Mutating a nanobody against a bacterial lyase

Target, a bacterial lyase (possibly a single domain of it): MIKLAHERRLLSTFGFLNAIIGGDVSLAGGASANDNLRRLIALMRDNEVANRDWATMLLSQQSIDTPEVREALLNAMSDMEEIVRAEALLGLAQRDPELALPWAIVALSGDSVSLPVFEAATLIADVALVEHIRPWIEASSGAWVDKFAREAMKACRSGKLTS

Starting nanobody, numbered sequentially rather than by an antibody scheme: QVQLVESGGGLVQAGGSLRLSCAASGSTFVIYASGWYRQAPGKERELVAAINRVGTLIYADSVKGRFTISRDNAKNTVYLQMNSLKPEDTAVYYCNFLIKPLEYLDPPPYNYWGKGTPVTVSS

In silico complex, binder last:
């Protein structure tokens, strides 16, 4: 095989993301977990939108909740791409709905809103979000986003956390 | 590269039960939502039940209390337990997954559809 298959080197970005999704790379509890976590966080600042989006989504969906992780998610809330901000918001909402609430209001006030924003709103389940969700329901065209926007509205009207 | 494999349909008497399952497999991916649609002859396809990443459940009003959606994330599989079946439940049932595959340039997640499994509820 190519120069002895056992020769060690860093995985490519694609290989690294693939290994995280497949469970072959650990972000917690292993000998390399801290280095892996730091590499994932660095990808949240990568030049390529695709890398930032995948890295943010993968970090946000981990159960890891540390000041470093929260800072990384908060920094991603300033990303120029709505899709990255949306995944970061979901990660914040999963960790601390009260912290996430003002960021959800900002996200719902933007020019476009993707699915993770409504997932986050469902977890936050705060009546303050109702007036900000309403325009998206009235403008929507029947896609998956419409269905989950309506569920987010219901959660926020009831004031029930979905945890 | 993502494939859906459905099972569990068939013929059943009114009042009976069926359990549908649908597993996603293939290249590396992440599932955003999964669920079931159905289409009866001459009618439009309608959502029956769905579940997303945060555990939000959706049920059509006509099936609430009788059908239960569940999933096994380790197997990338979604299930629909259908109890107290009625002739009105007769349809082709399609699983639907909203999936973001890794090998694509960073697009939004895509809808993937099963081939459909017929369910017939006789009176």
């Amino acid at each position: 095989m190519i120069k002895l298959a056992h020769e060690r080197r860093l995985l490519s970005t694609f290989g690294f993301l693939n290994a995280i999704i497949g469970g072959d790379v650990s972000l917690a509890g292993g000998a390399s977990a801290n280095d892996n976590l730091r590499r994932l966080i660095a990808l949240m600042r990568d030049n390529e939108v695709a890398n930032r989006d995948w890295a943010t989504m993968l970090l946000s969906q981990q159960s890891i909740d540390t000041p470093e992780v929260r800072e990384a998610l908060l920094n991603a809330m300033s990303d120029m791409e709505e899709i990255v901000r949306a995944e970061a918001l979901l990660g914040l909402a999963q960790r601390d709905p009260e912290l996430a609430l003002p960021w959800a209001i900002v996200a719902l006030s933007g020019d476009s809103v993707s699915l993770p924003v409504f997932e986050a709103a469902t977890l936050i389940a705060d009546v303050a979000l109702v007036e900000h969700i309403r325009p998206w329901i009235e403008a929507s065209s029947g896609a998956w986003v419409d269905k989950f926007a309506r569920e987010a509205m219901k959660a926020c009207r009831s004031g029930k956390l979905t945890s | 590269q993502v494939q859906l494999v459905e099972s569990g349909g068939g013929l059943v008497q009114a009042g009976g039960s069926l359990r549908l399952s649908c597993a996603a497999s293939g290249s590396t991916f992440v599932i955003y939502a999964s669920g079931w649609y159905r289409q009866a002859p001459g009618k439009e396809r309608e959502l029956v039940a769905a579940i997303n990443r945060v555990g939000t459940l959706i049920y059509a009003d006509s099936v609430k209390g009788r059908f239960t959606i569940s999933r096994d994330n380790a197997k990338n599989t979604v299930y629909l337990q259908m109890n107290s079946l009625k002739p009105e439940d007769t349809a082709v049932y399609y699983c639907n997954f909203l999936i973001k595959p890794l090998e694509y340039l960073d697009p939004p997640p895509y809808n993937y559809w099963g081939k459909g499994t017929p369910v017939t509820v006789s009176s």

All structures and binding changes here are computed predictions, unconfirmed by measurement.

1. Taken together, p.Val30Ile and p.Arg53Lys are predicted to make the nanobody bind far less tightly than the running best, here the starting design. Val30 in CDR1 rests against target Ile21, Trp54 and Met57, while Arg53 in CDR2 forms salt bridges with target Glu87 and Glu119. Lysine keeps the charge but may not span both carboxylates, and isoleucine may crowd its neighbours. No reliable pose emerges to check either idea.

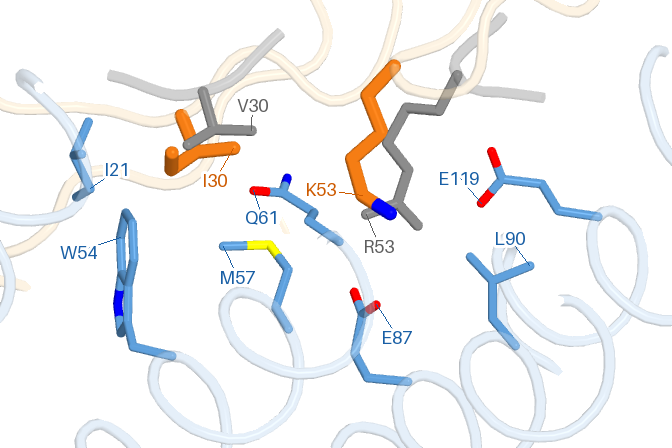
p.Arg53Lys and p.Val30Ile near target Ile21, Trp54, Met57, Glu87 and Glu119, with old side chains gray, new ones orange and target residues blue. Each close-up shows one of several predicted models, with close polar atoms joined by dashes; only those that persist from model to model count as bonds in the text.

2. Once p.Thr56Leu and p.Lys100Tyr are made, the modelled interaction is badly undermined. Thr56 in CDR2 lies against target Phe148 and Glu151. Lys100 in CDR3 pairs with target Asp53 and leans on target Trp54. Tyrosine cannot form that salt bridge, a plausible cost, but the variant has no dependable pose and the leucine could also be responsible.

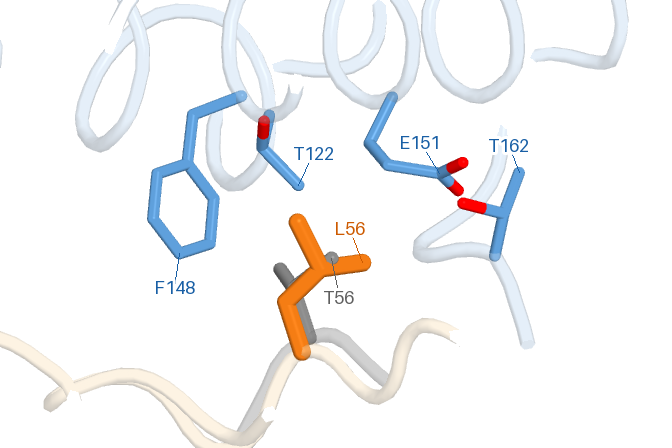
p.Thr56Leu beside target Thr122, Phe148 and Glu151.

3. In silico, p.Tyr32Asn with p.Lys100Ser should lower affinity sharply. Tyr32 in CDR1 hydrogen bonds to target Glu87, and asparagine is probably too short to do the same. Serine lacks both the charge and the length that Lys100 uses at target Asp53 and Trp54. The binding mode becomes uncertain, so these remain inferences.

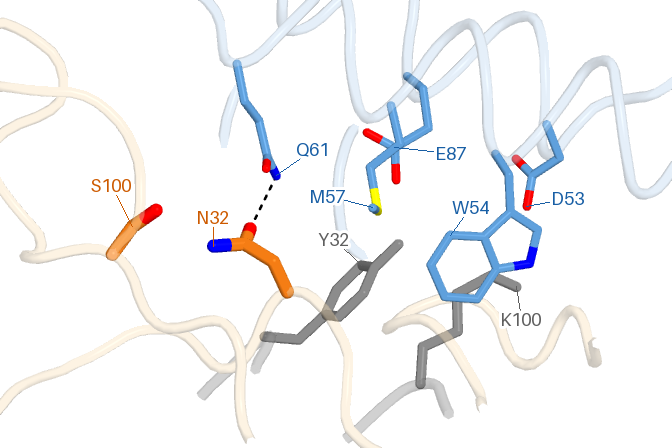
p.Tyr32Asn and p.Lys100Ser near target Asp53, Trp54 and Glu87.

4. Compared with the running best, p.Asn96Tyr plus p.Leu102Thr is predicted to reduce affinity greatly. In CDR3, Asn96 hydrogen bonds to target Trp144, and Leu102 nestles among target Phe14, Leu17, Asn18, Ile21 and Trp54. The variant docks differently, with Tyr96 against target Ile21 and Thr102 making no consistent contact. A small polar residue seems ill suited to the leucine's largely hydrophobic patch, though the bulky tyrosine could also force the move.

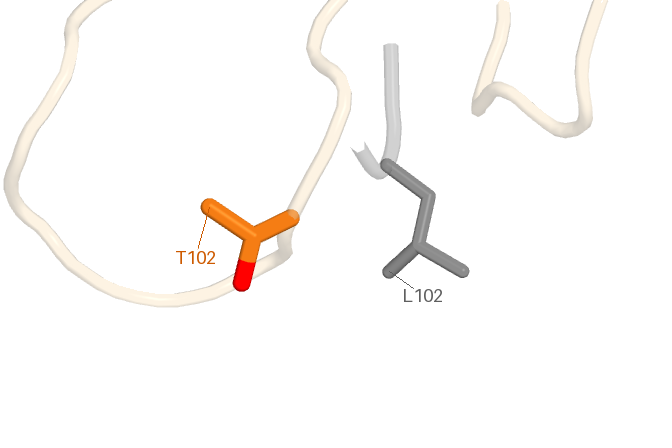
p.Leu102Thr with the two designs superimposed and no target residue close enough to draw.

5. The computed outcome of p.Arg53His and p.Pro101Met is a large loss in binding. His53 touches target Met57 and hydrogen bonds to target Glu87, but the arginine's salt bridges are gone, as expected of a shorter, mostly neutral side chain. Pro101 in CDR3 only grazes target Trp54, and Met101 finds no lasting partner. The pose also shifts, and binder Thr28 loses its hold on target Asn18 and Ile21.

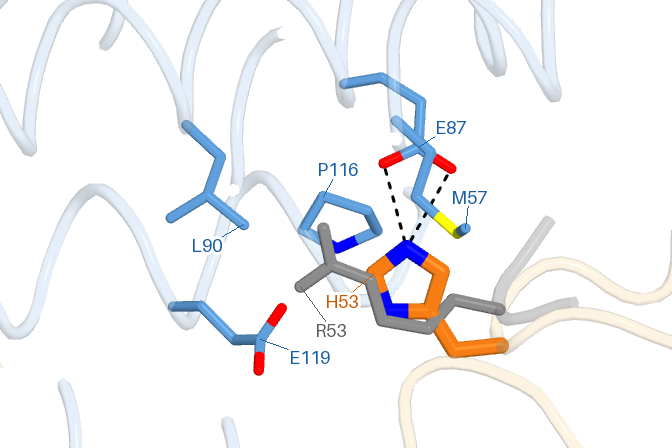
p.Arg53His, designs superimposed, near target Met57, Glu87 and Glu119.

6. The variant with p.Val30Leu and p.Val54Phe is expected to bind much less tightly than the running best. Val54 in CDR2 sits against target Glu119 and Leu123, where a phenyl ring may be too big. Leucine, like isoleucine earlier, adds bulk at binder position 30, facing target Ile21, Trp54 and Met57. Crowding at either site is plausible, but there is no trustworthy pose to show it.

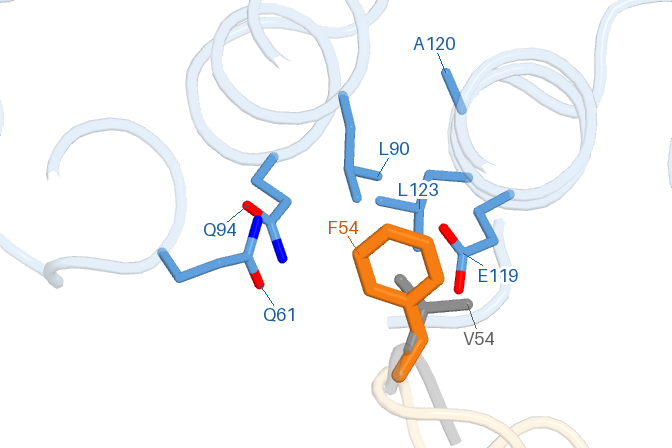
p.Val54Phe laid onto the earlier pose, near target Leu90, Glu119 and Leu123.

7. As a pair, p.Leu57Ile and p.Pro107Thr are predicted to give tighter binding than the running best. Their own contacts do not explain it: CDR2 residue 57 just brushes target Glu151 either way, and CDR3 residue 107 has no regular contact. Nearby, however, binder Leu105 gains packing with target Ala50 and Trp54, plus a backbone hydrogen bond to the latter. Binder Asp106 withdraws from target Ala50 and from the like-charged target Asp53. Removing the proline may let the loop settle more comfortably. Both mutations are carried forward.

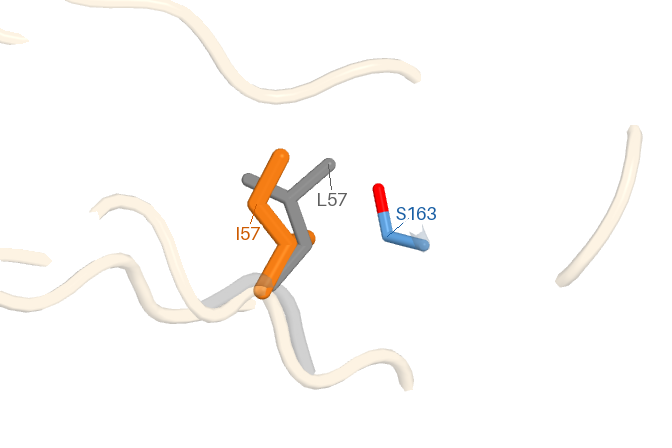
p.Leu57Ile beside target Ser163.

8. With p.Pro101Ile and p.Asp106Ser in place, the predicted interaction is weakened. Pro101 and Asp106 only skim target Trp54 and Ala50, respectively, and neither replacement keeps a stable contact. Such light contacts hardly account for the result. The nanobody adopts a different pose, so a change in CDR3 shape is one possible cause.

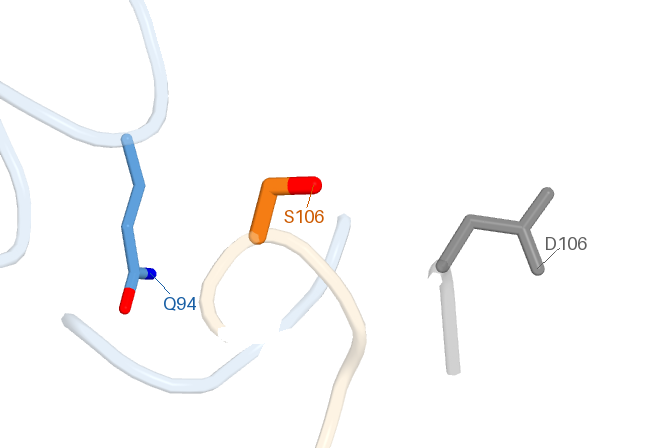
p.Asp106Ser, designs superimposed, near target Gln94.

9. In silico, p.Arg53Met with p.Ile58Thr should lower affinity substantially. Methionine is long but brings no charge to target Glu87 and Glu119. Ile58 in CDR2 lies across target Lys147, Phe148 and Glu151, and threonine offers less hydrophobic surface there. No convincing pose is found, and either change could be the reason.

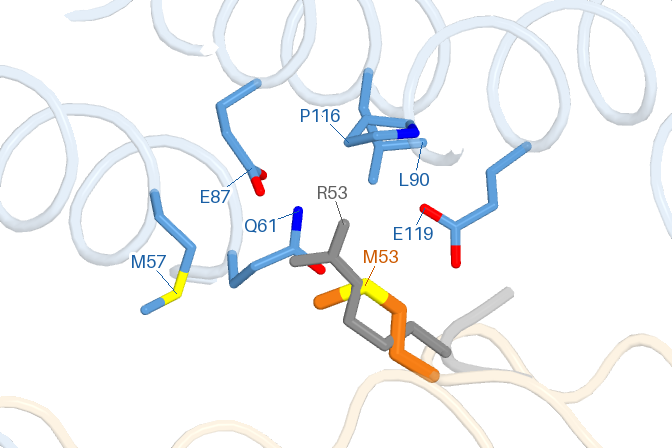
p.Arg53Met laid onto the earlier pose, near target Glu87, Leu90 and Glu119.

10. Relative to the running best, p.Lys100Asp plus p.Leu102Ile is predicted to cut affinity severely. Aspartate would put a negative charge where the lysine pairs with target Asp53, likely turning attraction into repulsion. Isoleucine stays hydrophobic but branches nearer the backbone, and may fit poorly among target Leu17, Ile21 and Trp54. The pose is too uncertain to separate these effects.

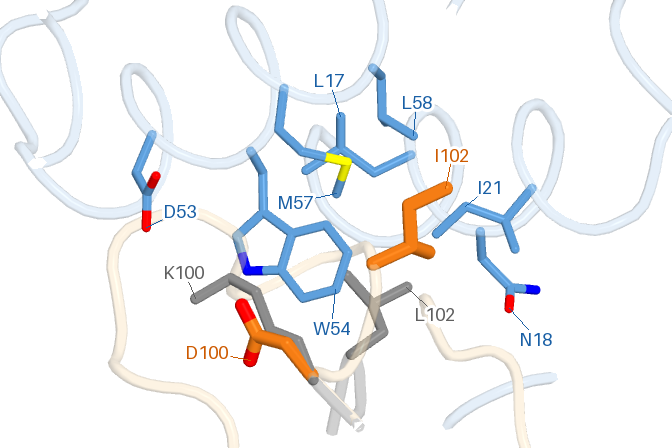
p.Leu102Ile and p.Lys100Asp laid onto the earlier pose, near target Leu17, Ile21, Asp53 and Trp54.

11. The modelled outcome of p.Ile58Leu and p.Leu98Val is a heavy loss in binding, although both look conservative. Leucine changes the shape presented to target Lys147, Phe148 and Glu151, and valine shortens the CDR3 side chain that rests on target Trp144. With no reliable pose, I can only infer that shape matters at one or both sites, beyond simply being hydrophobic.

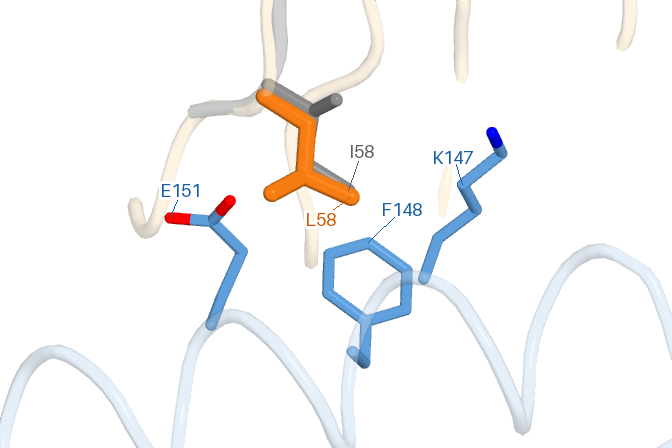
p.Ile58Leu laid onto the earlier pose, beside target Lys147, Phe148 and Glu151.

12. The variant carrying p.Leu102Glu and p.Asp106Leu is predicted to bind far more weakly than the running best. Glu102 hydrogen bonds to target Asn18 but gives up the leucine's packing, while Leu106 loses the aspartate's faint contact with target Ala50. Binder Tyr32 and Arg53 gain packing on target Glu87 and Glu119, respectively, apparently without making up the difference. A carboxylate is probably a poor trade for leucine on that hydrophobic patch.

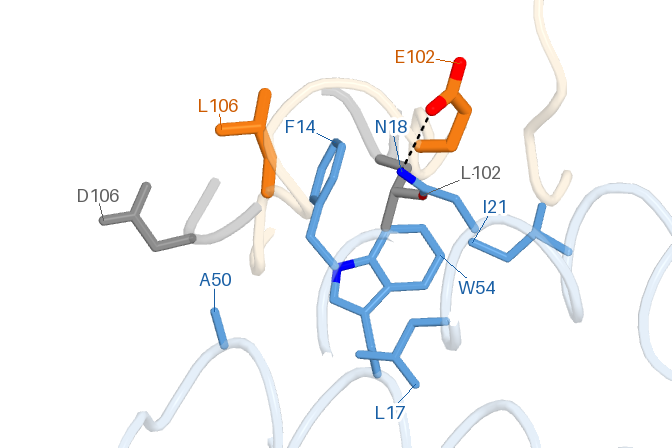
p.Leu102Glu and p.Asp106Leu near target Phe14, Leu17, Asn18, Ala50 and Trp54.

13. Taken together, p.Phe29Trp and p.Leu102Val are expected to leave binding much weaker than in the running best. Phe29 in CDR1 hardly meets target Ile21, and a larger ring could disturb its own loop. Valine may be too short to reach across target Phe14, Leu17 and Trp54. No dependable pose results. Every Leu102 replacement so far has fared badly, though always alongside another mutation.

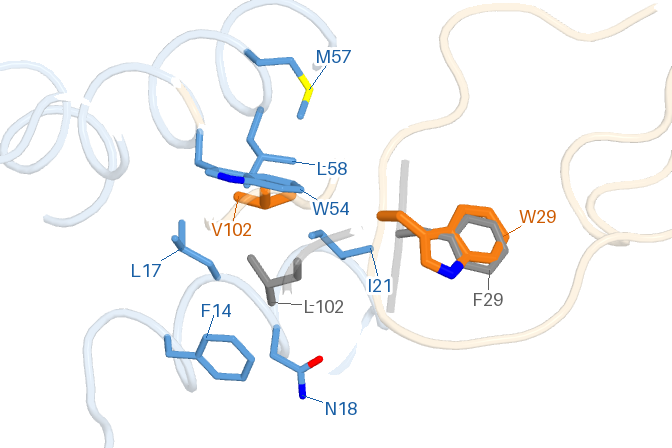
p.Leu102Val and p.Phe29Trp laid onto the earlier pose, near target Phe14, Leu17, Ile21 and Trp54.

14. Once p.Gly35Ala and p.Pro108Arg are made, the computed interaction is strengthened. Gly35 in CDR1 has no consistent contact, whereas the alanine methyl meets target Trp144, perhaps filling a small gap. CDR3 residue 108 has no lasting target contact either way, but its neighbours rearrange. The backbone hydrogen bond to target Trp54 passes from binder Leu105 to Asp106, and binder Thr107 replaces Leu105 against target Ala50. Binder Ile57 gains contact with target Ser163, while binder Asn96 loses its hydrogen bond to target Trp144. Either mutation could contribute, and both are carried forward.

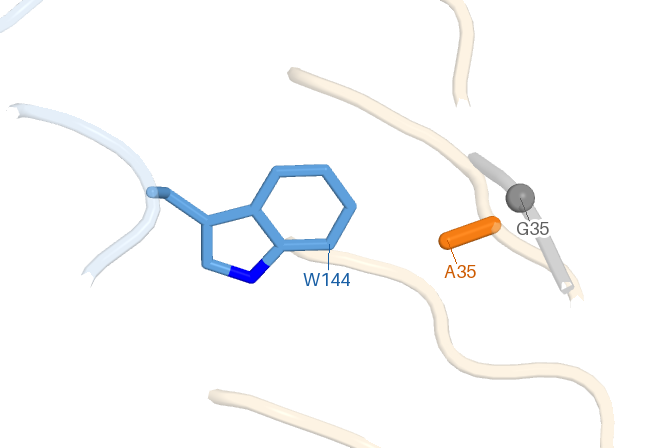
p.Gly35Ala beside target Trp144.

15. In silico, p.Ile58Thr with p.Glu103Asp should lower affinity markedly. Thr58 hydrogen bonds to target Glu151 but loses the isoleucine's packing, and binder Thr56 slips off target Phe148. In CDR3, residue 103 swaps a glancing contact with target Phe14 for one with target Trp54, and binder Asp106 loses its backbone hydrogen bond. Gains elsewhere, including binder Lys100 against target Met57, do not appear to compensate. Along with variants 9 and 11, this suggests that isoleucine's shape suits position 58.

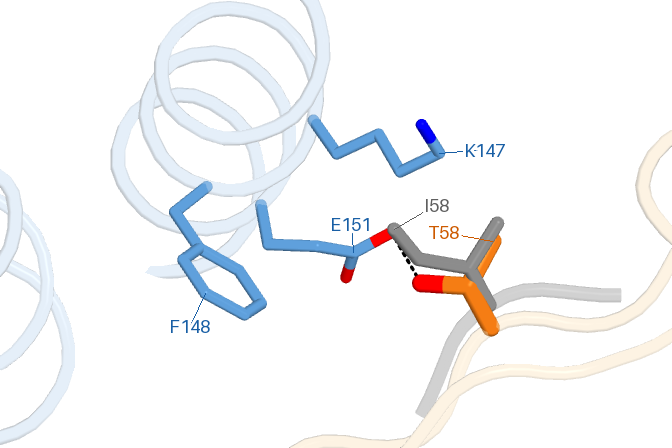
p.Ile58Thr beside target Lys147, Phe148 and Glu151.

16. Compared with the running best, p.Pro101Asp plus p.Asn111Glu is predicted to leave affinity about the same. Asp101 grazes target Trp54 just as the proline does, so proline is evidently not essential there. Glu111 in CDR3 leans on target Trp144 instead of hydrogen bonding to it, while binder Asn96 regains its bond to that ring. Binder Tyr32 adds packing with target Glu87, and binder Thr107 leaves target Asp53. The exchanges may simply cancel, and neither mutation is kept.

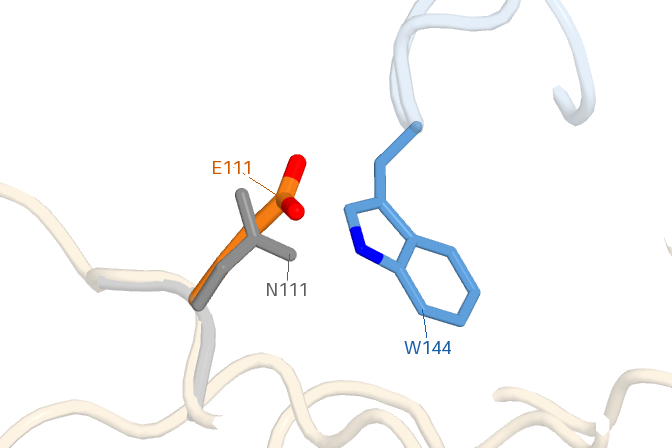
p.Asn111Glu beside target Trp144.

17. The predicted outcome of p.Val54Ile and p.Pro109Leu is an improvement in binding. Ile54 keeps the valine's contacts with target Glu119 and Leu123 and also reaches target Thr122, suggesting room for one extra carbon, if perhaps not for the ring in variant 6. CDR3 residue 109 makes no steady contact before or after, but could affect loop shape. Binder Tyr32 gains packing with target Glu87, while binder Val30, Ala50 and Ile57 lose contact with target Trp54, Trp144 and Ser163, respectively. Both mutations are kept, with their separate effects unknown.

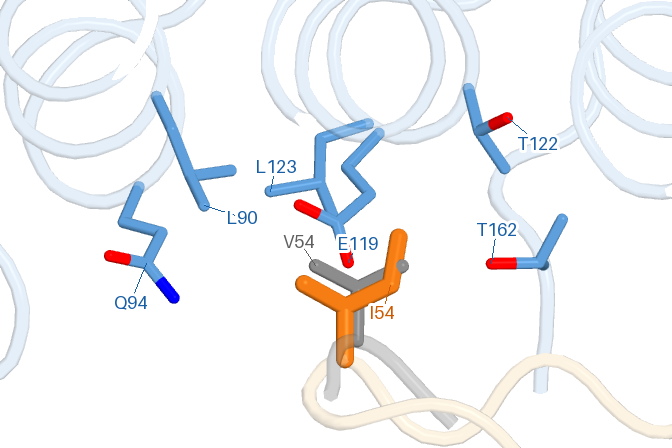
p.Val54Ile near target Glu119, Thr122 and Leu123.

The best design overall is variant 17, carrying p.Gly35Ala, p.Val54Ile, p.Leu57Ile, p.Pro107Thr, p.Pro108Arg and p.Pro109Leu. It has a confidently modelled interface and is predicted to bind far better than the starting nanobody.

Final sequence: QVQLVESGGGLVQAGGSLRLSCAASGSTFVIYASAWYRQAPGKERELVAAINRIGTIIYADSVKGRFTISRDNAKNTVYLQMNSLKPEDTAVYYCNFLIKPLEYLDTRLYNYWGKGTPVTVSS

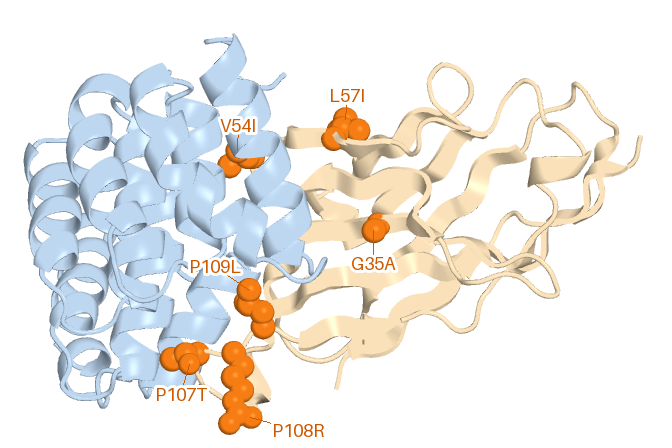
The whole final complex, with the target pale blue, the binder pale orange and side chains that differ from the start as orange spheres.

So what does this mostly helical target surface want? With the caveat that every mutation was tried in a pair, the predictions favor positive side chains opposite its acidic residues: binder Arg53 for target Glu87 and Glu119, and binder Lys100 for target Asp53. Binder Tyr32 and Thr28 add hydrogen bonds to target Glu87 and Asn18, respectively.

They also favor closely fitted aliphatic residues. That means binder Leu102 against target Phe14, Leu17 and Trp54, binder Val30 against target Ile21 and Met57, binder Ile58 across target Lys147, Phe148 and Glu151, and binder Ile54 by target Thr122 and Leu123. Target Trp144 is met by binder Ala33, Ala35, Asn96 and Leu98, with a hydrogen bond from binder Asn111.

Each improved variant replaces a proline at binder positions 107 to 109, so that stretch looks worth exploring. In the final model, binder Thr107 has settled against target Val49, Ala50, Asp53 and Ile83. The predictions argue against removing or reversing the positive charges, enlarging binder Val30, putting a bulky ring at binder position 54, or trading the packing of binder Ile58 and Leu102 for a hydrogen bond. At those last two positions, even swapping leucine and isoleucine looks risky.